# Design review: a minibinder for a secreted protein from Leotiomyceta

The target is a secreted protein from Leotiomyceta, or possibly one domain of it: MQLINFYALTVLATSALAADCFGNGNKDVGKFITAYWDARERMCSNSGCTYQEACTTSGSFTVKGLGVDTILNVEIKRKNTGGKKGFKDCWDATEDIINQCPKGGSKQLSGSWEANGQLYTVNGYFSFN

Starting binder: EETLRISFDDFLDLIRAAGGDPDSPDFDLEEVAQAIAEALARNPEVREAVREFLRRKREERRR

Predicted structure:
């Protein structure tokens, strides 16, 4: 009883409400995690976005080949979904997506976080020349 | 040639359609992505087949 009371309930409450992972998972998505952190930094520092405005930022990871390279791009988008303005939760929301989805047990590339009139969404695609 | 963009979900579905198993412990995403890149670069017929596959996936999502 003591093994599951407080600790299990706390974990379930915090993780279930913060992020919604979707799309396909793959055990190798963690190899591209720097693309996620780069996109997050550009968004939440507002170096790639107008301060507190809706925007999309991206990060990329290049898979080197013998004569042809492939690029995995990760995009993060933020937008308002309710009456509140701004993106005060940017750092926490995007961190929750990254930690719970690509770095989480499901290894899903995509995820979203919605609360306080804010929506953050992560997706990705490969580019082939 | 035009850069071909394939969403991560469509990419894994493409691998499954080609008989691969992205969930296999032996699957290596980097190796497979490179193999597909080489096939696309060398074979216009493969490139066209992939475009048709992606077109069908877009039609499925519009329903």
């Amino acid at each position: 009883m003591q093994l599951i009371n407080f600790y299990a309930l706390t974990v379930l409450a915090t993780s279930a409400l913060a992020a919604d992972c979707f799309g396909n998972g793959n055990k190798d998505v963690g190899k591209f995690i720097t693309a996620y952190w780069d996109a997050r930094e550009r968004m939440c520092s507002n170096s790639g976005c107008t301060y507190q405005e809706a925007c999309t930022t991206s990060g990329s990871f290049t898979v080197k080949g013998l004569g042809v390279d492939t690029i995995l791009n990760v995009e993060i988008k933020r937008k308002n979904t309710g009456g509140k303005k701004g993106f005060k939760d940017c750092w926490d929301a995007t961190e929750d997506i990254i930690n719970q989805c690509p770095k989480g047990g499901s290894k899903q590339l995509s995820g979203s976080w919605e609360a306080n009139g804010q929506l953050y969404t992560v997706n990705g695609y490969f580019s082939f020349n | 040639e035009e850069t071909l963009r394939i969403s991560f979900d469509d990419f894994l579905d493409l691998i499954r359609a080609a008989g691969g198993d992205p969930d296999s412990p032996d699957f290596d995403l980097e190796e497979v992505a490179q193999a597909i890149a080489e096939a696309l670069a060398r074979n216009p017929e493969v490139r066209e087949a992939v475009r048709e596959f992606l077109r069908r996936k877009r039609e499925e999502r519009r329903r």

All structures and binding changes described here are computational predictions, and none has been confirmed by measurement.

## The binder's strand and its surroundings

The first mutant combines R5->H, I6->M, P25->E and D28->K. Binder R5 packs against and hydrogen-bonds to target Y125, while I6 pairs with the target's F126 backbone and rests on F128. In the binder's loop, P25 grazes target K27, and D28 lies near the target's own D28. The mutant ranks far worse than the start. H5 trades the Y125 hydrogen bond for one to target S127, M6 keeps its contacts, and binder A33 loses target F126. K28 removes a like-charge pairing, but any benefit is outweighed, and no single replacement can be blamed.

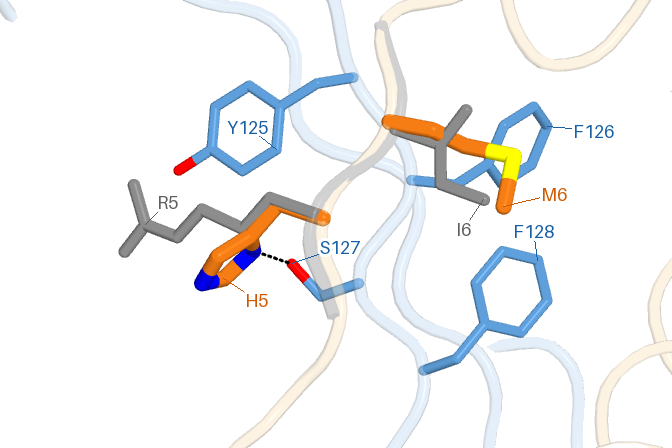
I6->M and R5->H beside target Y125 to F128, with old side chains gray, new ones orange and target residues blue. Only one of the repeated predictions is pictured each time, with dashes for its possible hydrogen bonds; some don't hold up in repeat predictions, and the text doesn't count them.

S7->V changes a strand residue that only brushes target G124 and Y125. It is predicted to destabilize the complex greatly. No reliable binding pose emerges, and the serine's faint contacts do not explain the loss.

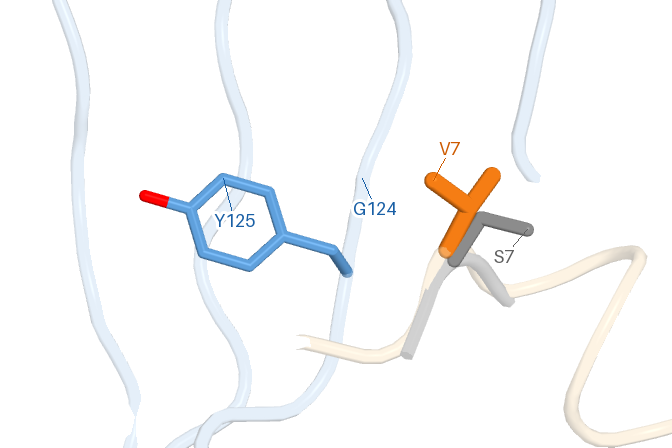
S7->V near target G124 and Y125.

L4->V, D10->E, P25->F and V32->K come together. Binder L4 pairs with the backbone of target F128 and P25 skims target K27, while D10 and V32 have no steady partner. The set is computed to be strongly unfavorable. Its placement on the target is uncertain, so the cause stays open.

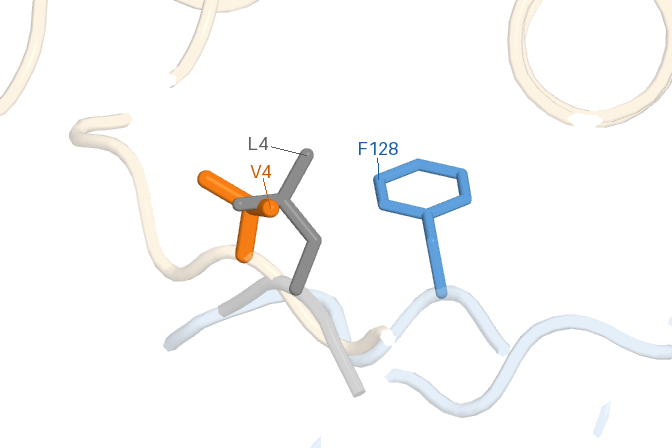
L4->V beside target F128.

## The second helix

A37->S adds a hydroxyl to a small binder residue lying against target F128. It is predicted to be neutral, and the start remains the running best. S37 keeps that packing and hydrogen-bonds to target T70, which may only repay the cost of taking the hydroxyl out of water.

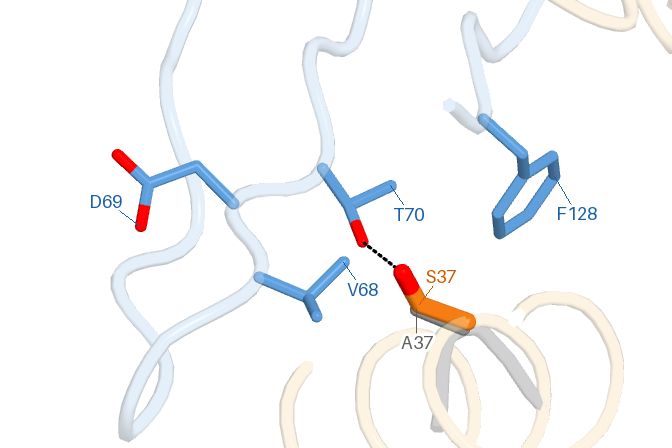
A37->S among target V68, D69, T70 and F128.

Q34->L replaces a glutamine that touches target G65 and hydrogen-bonds to the backbone of target V68. Predicted affinity rises sharply, and this mutant becomes the running best. L34 gives up the hydrogen bond and spreads across target V63, K64 and G65. A nonpolar side chain probably suits this patch because it can bury the valine and the hydrocarbon part of the lysine.

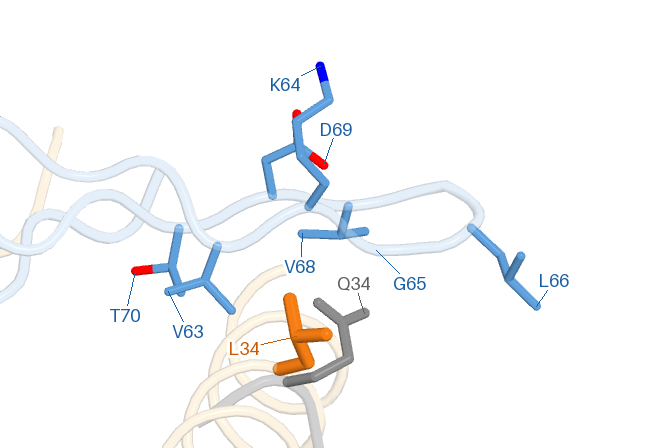
Q34->L against the target stretch from V63 to T70.

## Across the strand and helices

L4->I alters the side chain of a binder residue held to target F128 through its backbone. The mutant ranks level with the running best and is not kept. The pairing survives, as expected for a main-chain interaction. Binder R16 loses its hydrogen bond to target N24 at no evident cost.

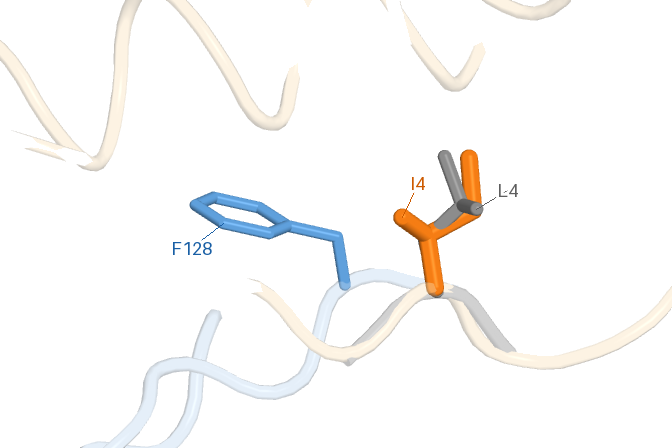
L4->I next to target F128.

The next mutant carries L12->F, D28->K, A37->I and E38->K. Binder L12 contacts target N24, D28 sits near target D28, A37 meets target F128, and E38 grazes target V68. The combination is predicted to be highly deleterious. F12 now also reaches target N26 and L109, and I37 adds target V68, but binder F8 shifts its packing, T3 loses target S127, and D9 loses target G23. The added bulk may disturb the fit nearby, though the replacements cannot be separated.

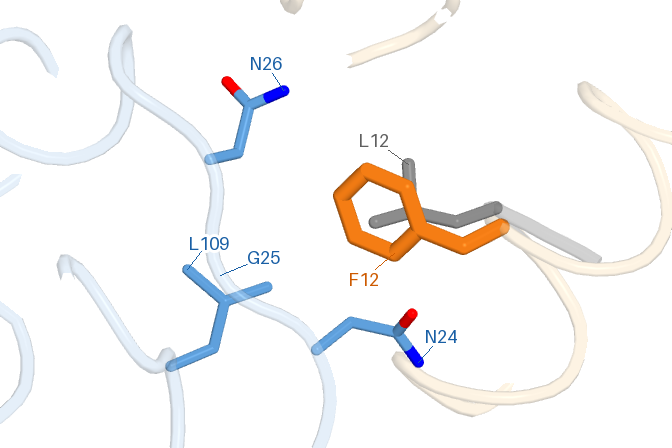
L12->F with target N24, G25, N26 and L109.

R5->N shortens the strand residue that lies on and hydrogen-bonds to target Y125. Predicted affinity is essentially unchanged, and R5 stays. N5 still packs against Y125 and bonds to target S127 instead, so the positive charge seems dispensable. Histidine makes the same exchange in the first mutant, suggesting that this exchange alone does not account for that loss.

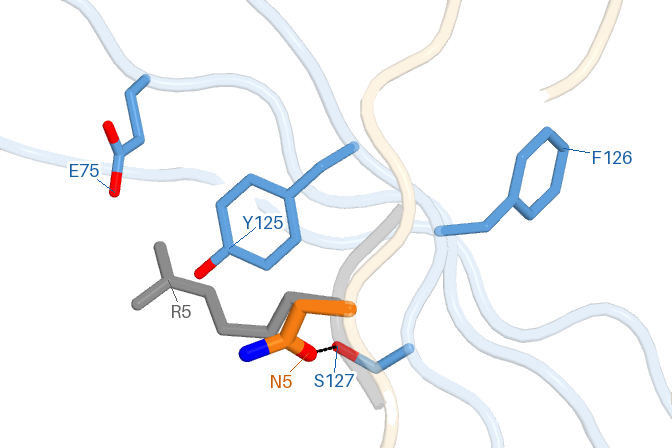
R5->N near target E75, Y125, F126 and S127.

L34->D puts a carboxylate where the leucine covers target V63, K64 and G65. Predicted affinity falls steeply. No dependable pose is found, but a short, charged side chain would be costly to bury here, consistent with leucine's advantage over glutamine.

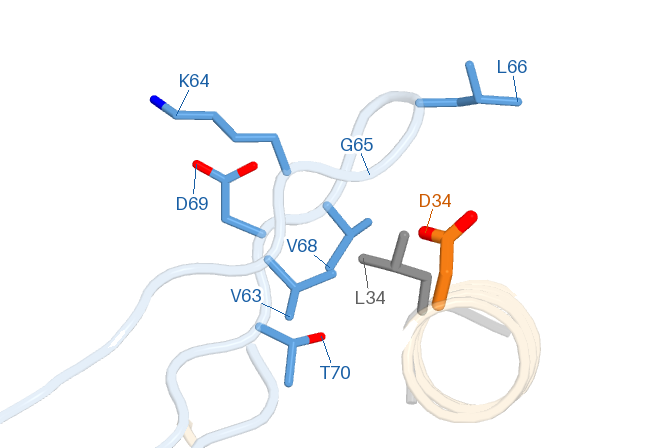
L34->D facing target V63, K64, G65 and their neighbors.

E2->P changes a residue near the binder's N-terminus that scarcely reaches target F128. The replacement is computed to be neutral and is left behind. Proline makes equally little contact, which probably explains the tolerance.

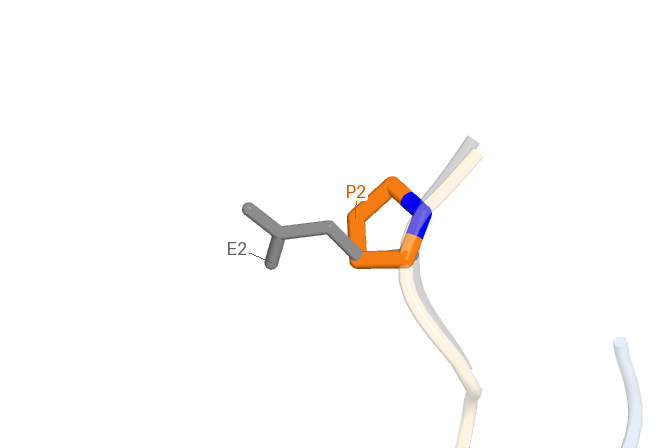
E2->P, with no target residue close enough to draw.

R5->K, D9->E, F11->H and E30->Q all alter contact residues. Binder R5 engages target Y125, and D9 touches target G23 and hydrogen-bonds to N24. Binder F11 lies on target F126 and F128, and E30 on target V63. The mutant ranks far below the running best. It cannot be placed with confidence; lengthening D9 or making F11 more polar could each plausibly contribute.

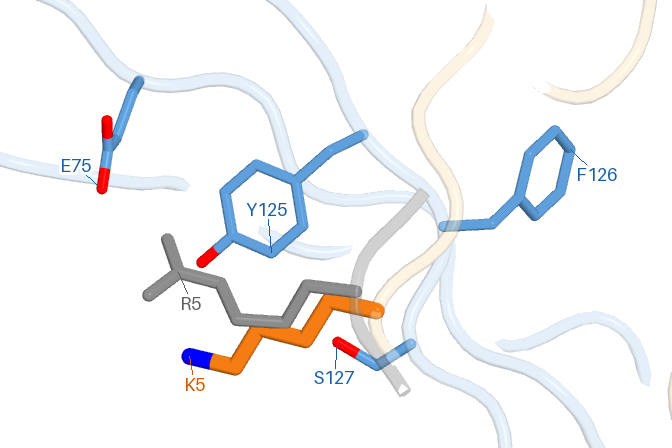
R5->K beside target E75, Y125, F126 and S127.

## Around target F128 and the flanking loops

Another mutant joins L4->I and S7->P in the strand with A35->G and I36->L in the second helix. Binder L4 pairs with target F128, S7 brushes target G124 and Y125, A35 has no steady contact, and I36 leans on target F128. The set is predicted to stabilize the complex and becomes the running best.

The replaced positions keep much the same contacts, while binder F8 gains target V29 and R16 loses its bond to target N24. Since L4->I alone is neutral, the gain likely involves the other replacements. Proline might stiffen the backbone just ahead of F8, but no mutant isolates it.

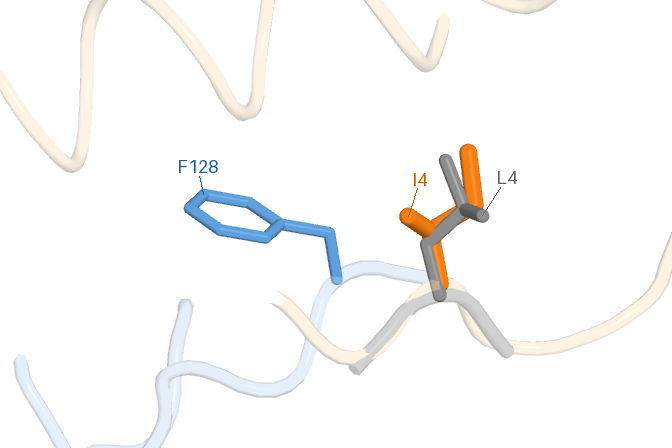
L4->I alongside target F128.

I4->W, P25->D, E30->N and A37->V follow. Binder I4 and A37 both meet target F128, P25 skims target K27, and E30 packs against target F32 and V63. Together they are computed to be very unfavorable. With no trustworthy pose, crowding around F128 and lost packing at binder position 30 are only conjectures.

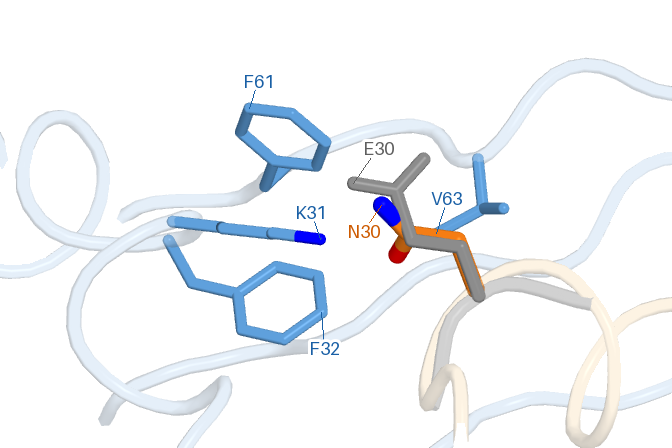
E30->N among target K31, F32, F61 and V63.

T3->H, I6->N, A37->F and A41->Y are tested as a group. Binder T3 touches target S127 and hydrogen-bonds to N129, and I6 pairs with target F126. Both I6 and A37 cover target F128, and A41 grazes target V68. Predicted affinity drops heavily. The binding geometry is unresolved, although a polar residue at position 6 and a large ring at 37 could both spoil the packing around F128.

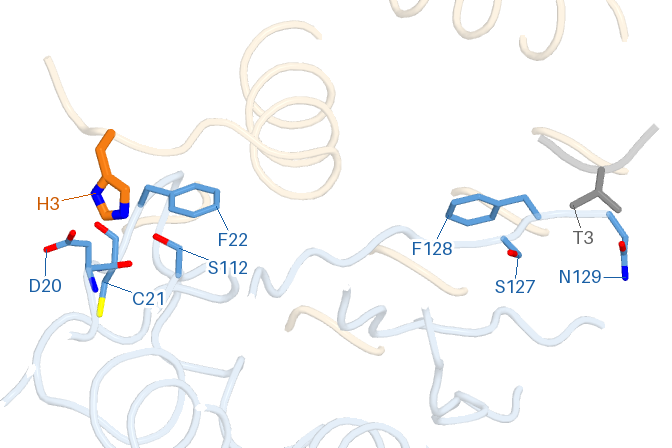
T3->H with target residues including S127, F128 and N129.

R16->M, S24->N and E38->Q change binder residues in light contact with target N24, K27 and V68, respectively, and the accompanying L40->V shortens one resting on target F128. This mutant ranks much worse. Q38 gains packing and a hydrogen bond at target L66, and V40 still reaches F128, as does the binder's I4. However, binder F11 loses target F128 and T3 loses target S127, so the new contacts may come at the expense of better ones.

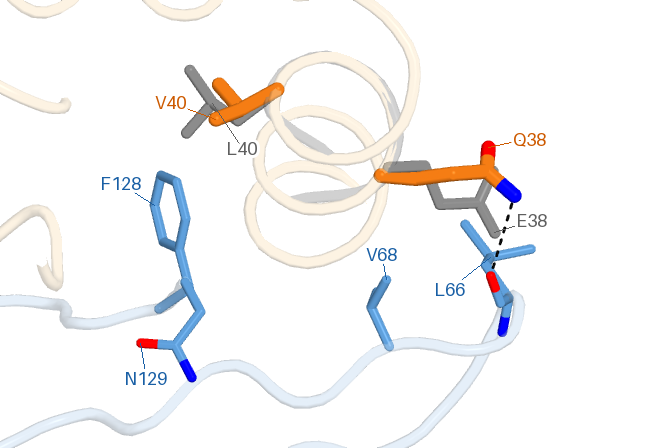
E38->Q and L40->V near target L66, V68, F128 and N129.

F11->Y adds a hydroxyl to the first-helix ring that spans target F126 and F128. It is predicted to be deleterious. Y11 holds F126 but loses F128, and binder D9 loses a hydrogen bond to target N24. The hydroxyl probably fits poorly in this nonpolar cluster and displaces the ring.

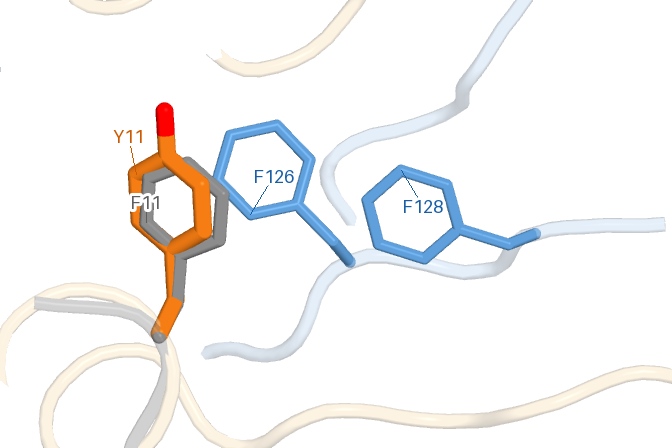
F11->Y against target F126 and F128.

P25->N, L34->Y, L36->W and R47->Q are made together. Binder P25 brushes target K27, L34 covers target V63 to G65 and D69, L36 meets target F128, and R47 hydrogen-bonds to the backbone of target N129. The set is predicted to destabilize the complex severely. Y34 retains only G65, Q47 loses its bond, and binder E30 loses target F32, while W36 stays on F128. Tyrosine seems a poor match for the leucine's site, but its share of the loss is unknown.

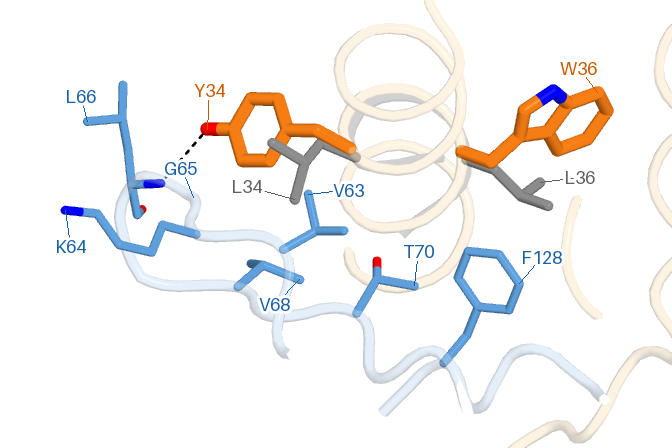
L34->Y and L36->W with target residues including V63, K64, G65 and F128.

## The whole interface

The best design carries L4->I, S7->P, Q34->L, A35->G and I36->L. It ranks far better than the start, and its interface is predicted with confidence.

Final binder: EETIRIPFDDFLDLIRAAGGDPDSPDFDLEEVALGLAEALARNPEVREAVREFLRRKREERRR

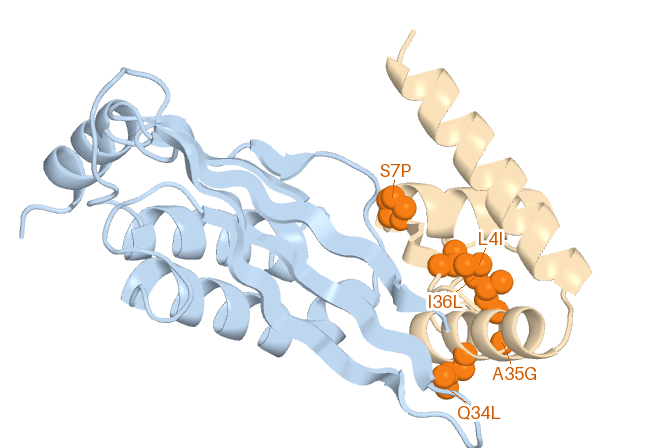
The final complex, with the target pale blue, the binder pale orange and side chains that differ from the start as orange spheres.

The predictions favor a binder whose backbone at positions 4, 6 and 8 pairs with target F128, F126 and G124. Nonpolar side chains then enclose the two target phenylalanines: binder I6, F8, F11, L29, A33, L36, A37 and L40. Position 11 prefers phenylalanine to tyrosine, and position 37 accepts alanine or serine. The clearest single preference is for leucine at binder position 34, against target V63 to G65.

At the edges, the modeled complex keeps hydrogen bonds from binder D9 to target N24 and from binder T3 and R47 to target N129, though none is tested alone. Binder positions 2, 4 and 5 tolerate proline, isoleucine and asparagine, respectively.

The predictions argue against aspartate at binder position 34, valine at 7 and tyrosine at 11. Larger side chains at 37 and lysine at 28 also deserve caution, although they appear only in combination with other replacements.